A minibinder against a bacterial RecG C-terminal domain-containing protein

The starting design is an 86-residue helical minibinder set against a bacterial ATP-dependent DNA helicase RecG C-terminal domain-containing protein. All structures and binding effects here are computed, not observed.

Target: MIKTIYQDKYNPNKTWEVTSMSHGFYLKQFICNKQFGRGLRTTREYIKSIGILDMKIITRWEEPER

Starting binder: MSEAEKKRFLLRELERFARDPEAQQRILERHPGSPRMRAWVERLRALRRRPDRGAREALADELLRGARGGDTAAQLFVLHVIGPAQ

Computed backbone of the complex, before any changes:
């Protein structure tokens, strides 16, 4: 699975972790590097519709799926 | 981040969201059958027309409890409120 951290263009304290898995996407929202709420199972289309995929990529890495 | 800090941050973001009719319309379009999304947007619109600190804080408390407790509608609403800047 591929994990990507996006950072808001105007507020660096807003970040999102998008996890791309073989069967879906998982989204976590962070404020000041602390997770805000629970993660959400979703689609790439939904994540794109919010504008997250247009934000600045800070880091990307791969982890094994379980 | 303390619960008070989370609430202050959410209150600022709710104010920004209340001034953003395009963001409001996007969440309503993404969730057209959701009376909860519509009710939250209408509460924010009403609070912009007639400010009420206690009602605004109660809305923030409700959303924080929902997002923490796994209420999917609250999580999605907060995701749009604390979404990318326009």

The binder's fifth helix lays Leu76, Val78 and Leu79 across target Leu27, Phe36, Leu40, Tyr46 and Ile50, and the following loop tucks Pro84 against target Trp16. Binder His31 and His80 both hydrogen-bond to target Tyr46. From the first helix, Phe9 rests on target Lys14 and Ile31, while Glu13 forms a salt bridge with that lysine.

After R16Y/G83P, the binder is predicted to bind far more loosely than the starting design. Its Arg16, in the first helix, sat near the like charge of target Lys14, to which loop residue Gly83 made a backbone hydrogen bond. Proline may distort that loop, but no reliable pose emerges, and the two effects cannot be separated.

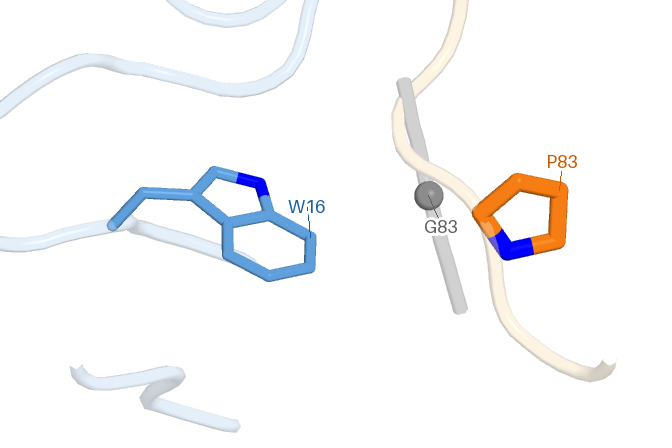
G83P beside target Trp16, with the old residue gray, the new orange and the target blue. The close-ups each come from a single predicted structure, whose polar contacts are dashed; the text counts only contacts that most of the models share.

M1A/H31L is expected to make a much poorer binder than the starting design. These loop residues held separate patches: Met1 lay on target Ile31 and Lys34, and His31 bonded to target Tyr46. Alanine has less reach and leucine cannot make that hydrogen bond, so either could contribute, though the variant's placement is uncertain.

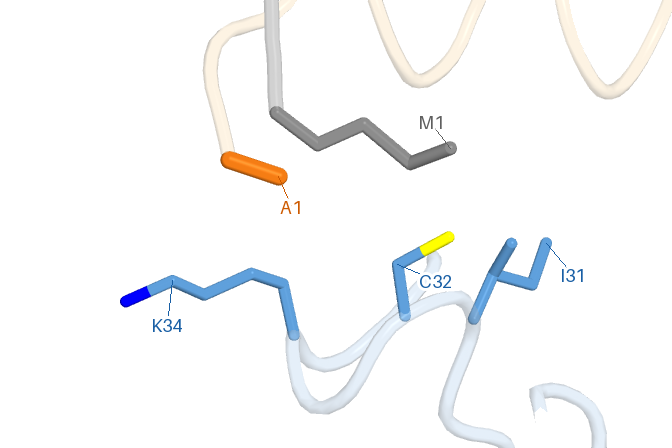
M1A with target Ile31, Cys32 and Lys34.

Introducing E3D/G69Q increases predicted affinity, and this becomes the best design so far. Position 3, in the first helix, has no lasting target contact with either acid, and position 69, in the fourth, only grazes target Arg38 before and after. The contacts do not explain the gain.

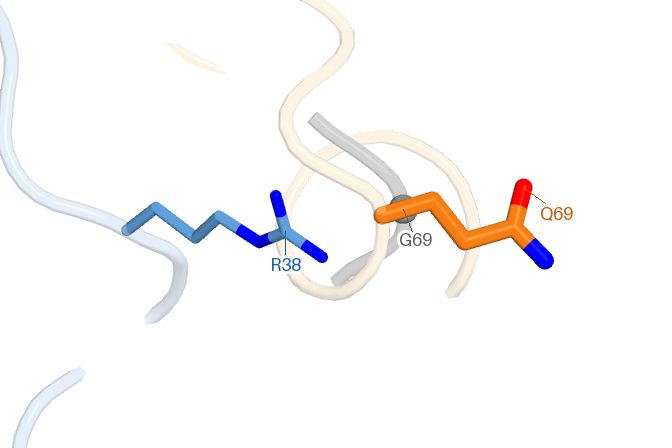
G69Q beside target Arg38.

As a variant of that design, R68D/L79I is predicted to be a much weaker binder. Position 68, in the fourth helix, keeps its backbone hydrogen bond to target Arg38. Position 79 stays on target Leu27 but trades Gln29 and Ile50 for Trp16 and Leu40, while binder Ile82 and Pro84 lose some packing. Isoleucine's branching near the backbone may unseat the adjoining loop, although this pair does not isolate it.

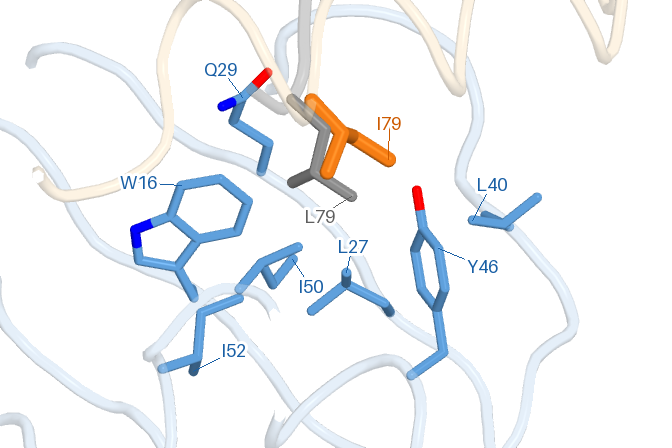
L79I among target Trp16, Leu27, Gln29, Leu40 and Ile50.

After I82T, the binder is expected to bind about as before. This loop position gives up packing against target Lys14, Ile31 and Phe36, but adds a side-chain hydrogen bond to Gln29 and a backbone one to Lys14. The polar gains plausibly offset the hydrophobic losses, and isoleucine stays.

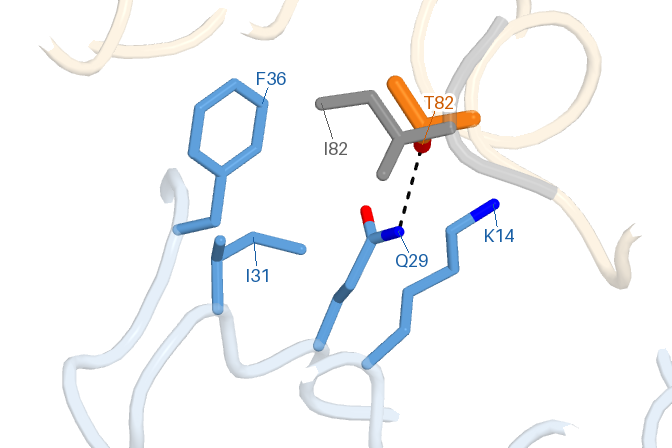
I82T with target Lys14, Gln29, Ile31 and Phe36.

H80F/G83D is predicted to give a far poorer binder, with no dependable pose. Phenylalanine cannot reproduce the hydrogen bond from binder His80, in the fifth helix, to target Tyr46. Aspartate adds bulk and charge where the binder's glycine backbone bonded to target Lys14. Either change could be costly.

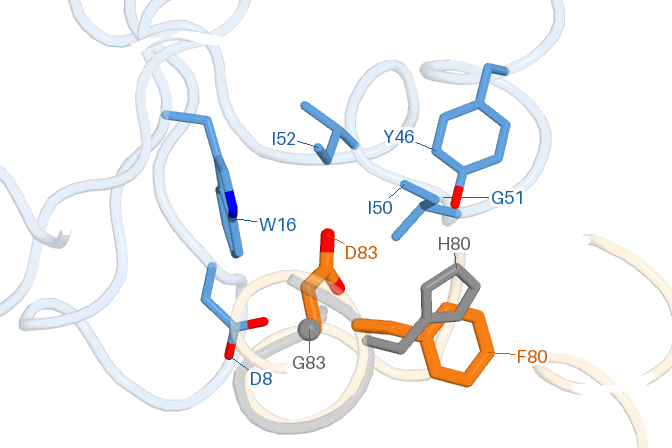
H80F/G83D laid onto the earlier pose, with target Asp8, Trp16, Tyr46 and Ile50.

Introducing P84E alone sharply decreases predicted affinity. The proline nestled among target Trp16, Ile50, Gly51, Ile52 and Met55. The variant cannot be placed reliably, but a charged, flexible side chain presumably suits this greasy pocket much less than a compact ring that also stiffens the loop.

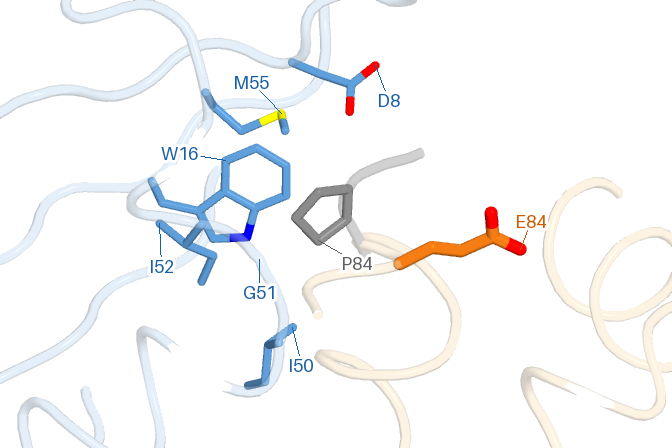
P84E laid onto the earlier pose, with target Trp16, Ile50, Ile52 and Met55.

The R16Y/R68L variant is expected to be a much weaker binder. Tyrosine removes the like charge near target Lys14 but finds no stable contact of its own. Position 68 loses its backbone hydrogen bond to target Arg38 and merely brushes Gly37 and Arg38. R16Y has now appeared in two unfavorable pairs, which makes it suspect without establishing the cause.

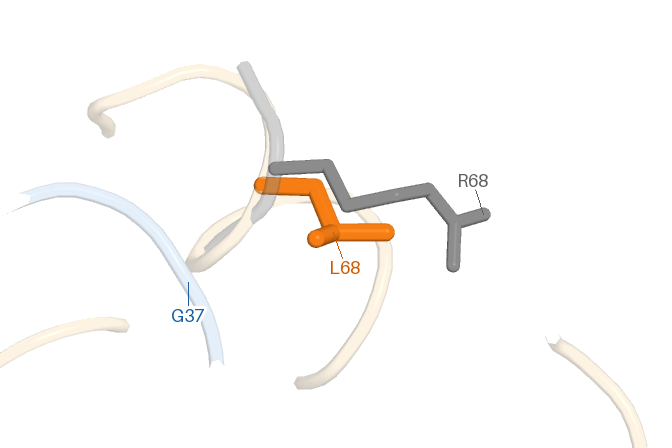
R68L beside target Gly37.

After D3L/F9E, the binder is predicted to bind far more loosely. Its Asp3 had no regular partner, whereas Phe9 covered target Ile31 and Lys14. Replacing that aromatic cover with a carboxylate seems the likelier problem, though there is neither a trustworthy pose nor a single mutation to confirm it.

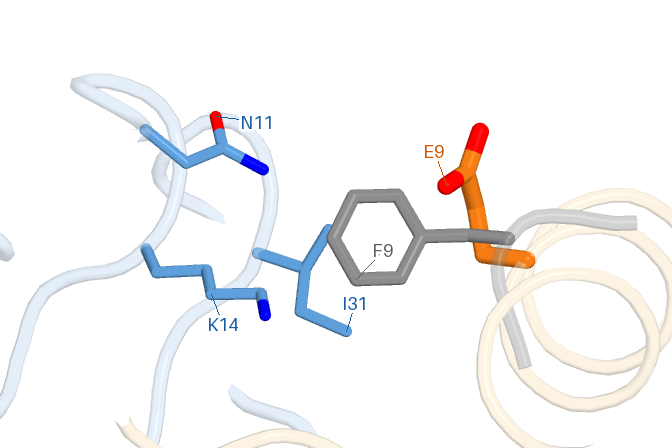
F9E with target Asn11, Lys14 and Ile31.

R68K is computed to be on par with the best design so far, and is not kept. Lysine preserves the charge but only skims target Gly37 and Arg38, and the backbone hydrogen bond goes, suggesting that this bond is dispensable. Elsewhere, binder Arg30 gains packing on target Tyr46 as binder Leu76 leaves target Leu40.

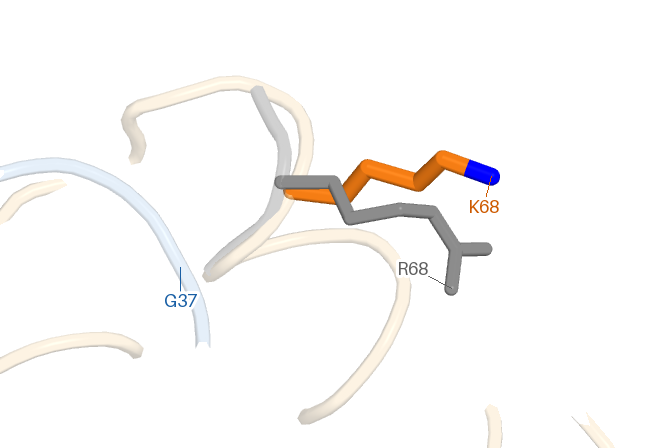
R68K beside target Gly37.

Introducing K6V increases predicted affinity, and the mutation is carried forward. In the first helix, Lys6 leaned on target Phe36, while valine only lightly meets Ile31 and Lys34. The benefit may come from the helix resettling with less positive charge near target Lys34, which now forms a salt bridge with binder Asp3. Binder Phe9 also reaches target Asn11, although binder Met1 loses its contacts.

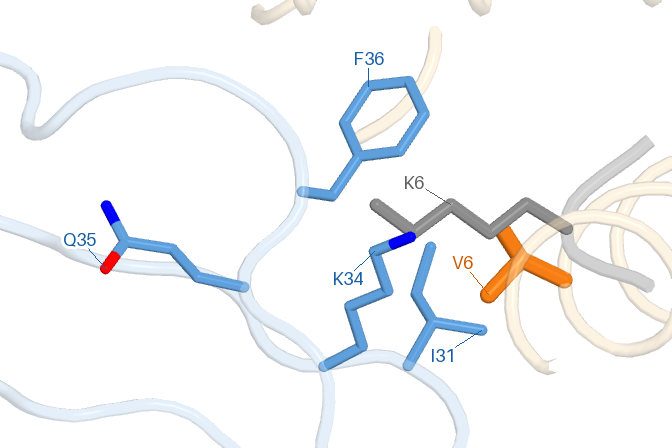
K6V with target Ile31, Lys34, Gln35 and Phe36.

As a variant of this new design, A67Y/R68K is predicted to be a far weaker binder, and its pose is unresolved. In the fourth helix, Ala67 sat against target Phe36 and Arg68 scarcely met target Arg38. Since R68K alone was neutral earlier, the likelier cause is tyrosine crowding a space suited to a methyl group.

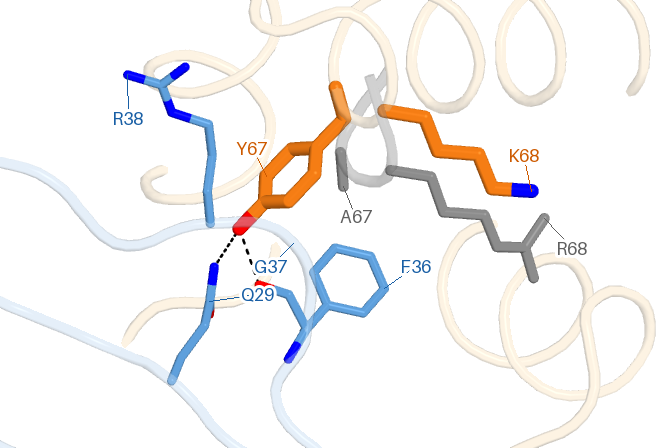
A67Y/R68K with target Gln29, Phe36, Gly37 and Arg38.

After F9L/P84L, the binder is expected to bind much more loosely. Its Phe9 had spread over target Asn11, Asn13, Lys14, Ile31 and Cys32, and its Pro84 filled the pocket beside target Trp16. Both positions stay hydrophobic, so shape probably matters at one or both, but no convincing pose shows which.

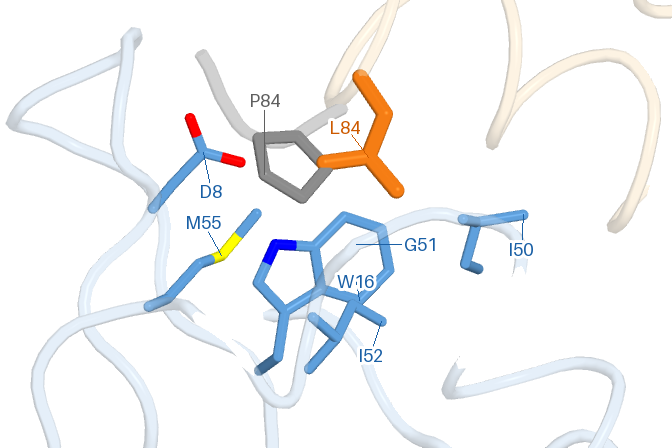
P84L with target Trp16, Ile50, Ile52 and Met55.

M1G/R68D is predicted to make a better binder than the best design so far, and both mutations are kept. Where Met1 had no settled contact, Gly1 makes a backbone-to-backbone hydrogen bond with target Cys32, perhaps helped by glycine's flexibility. Binder Asp68 restores the backbone bond to target Arg38, and Val6 settles onto target Ile31. Neither mutation can take sole credit, but tolerance of R68D here points further toward L79I in the earlier pair.

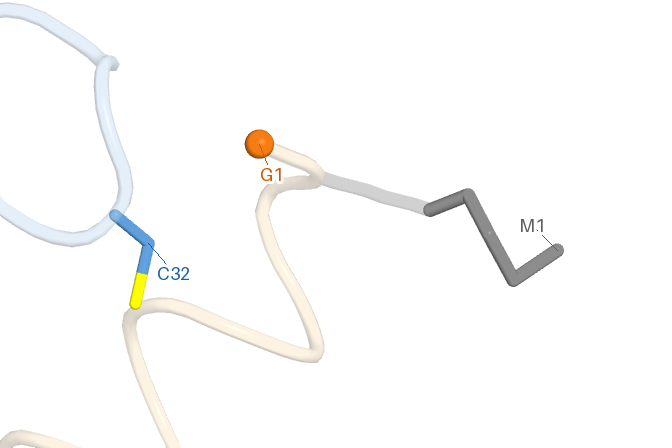
M1G beside target Cys32, with the old binder laid onto the new pose.

Introducing V6I/A67L greatly decreases predicted affinity. Position 6 keeps target Lys34 but shifts from Ile31 to Phe36, while position 67 stays on target Phe36 and adds Gly37. Binder Gly1 loses its bond to target Cys32, and binder Phe9 leaves target Asn13. Extra bulk at either site may displace the first helix.

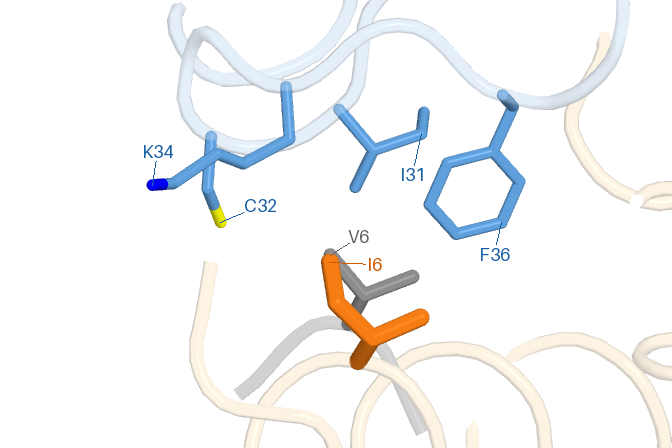
V6I with target Ile31, Cys32, Lys34 and Phe36.

As a variant of the best design so far, G54A/R56L is expected to bind about equally well, and is not kept. Both positions lie in the fourth helix and make no persistent target contact before or after, which fits the unchanged result.

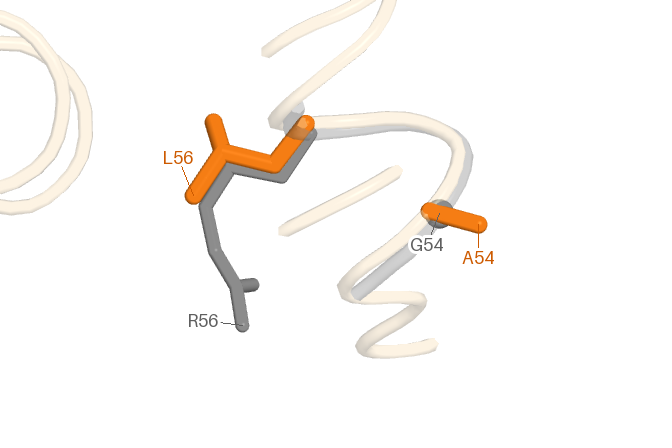
G54A/R56L, with no target residue close enough to be drawn.

The best design overall carries M1G/E3D/K6V/R68D/G69Q. It is predicted to bind far better than the starting design, with a confidently modelled interface.

Final binder: GSDAEVKRFLLRELERFARDPEAQQRILERHPGSPRMRAWVERLRALRRRPDRGAREALADELLRGADQGDTAAQLFVLHVIGPAQ

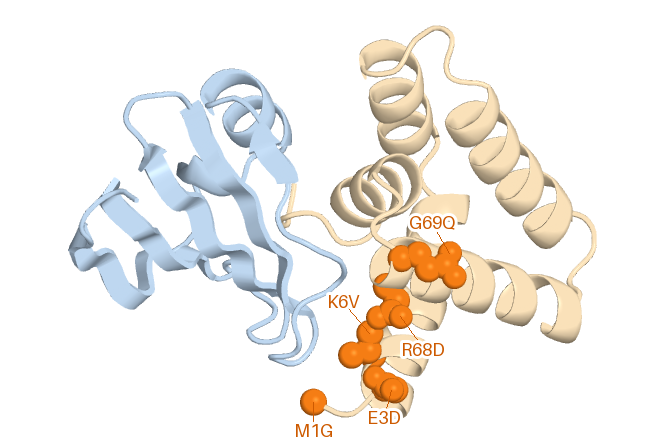
The final complex, with the target pale blue, the binder pale orange and the side chains that differ from the start as orange spheres.

Against this target, the predictions favor a closely fitted hydrophobic center: binder Pro84 in the pocket beside target Trp16 and, less certainly, Leu79 on target Leu27 and Ile50, an aromatic Phe9 over target Ile31, and a small Ala67 against target Phe36. Around it, the favored design keeps His31 and His80 bonded to target Tyr46, Gly83 in the loop, and the acids Asp3 and Glu13 paired with target Lys34 and Lys14. Valine is preferred to lysine at binder position 6, while position 68 accepts either charge and position 82 accepts threonine. The clearest thing to avoid is glutamate in place of Pro84. The paired mutations also caution against enlarging positions 67 or 83, making the histidines nonpolar, or assuming that one hydrophobic side chain can stand in for another.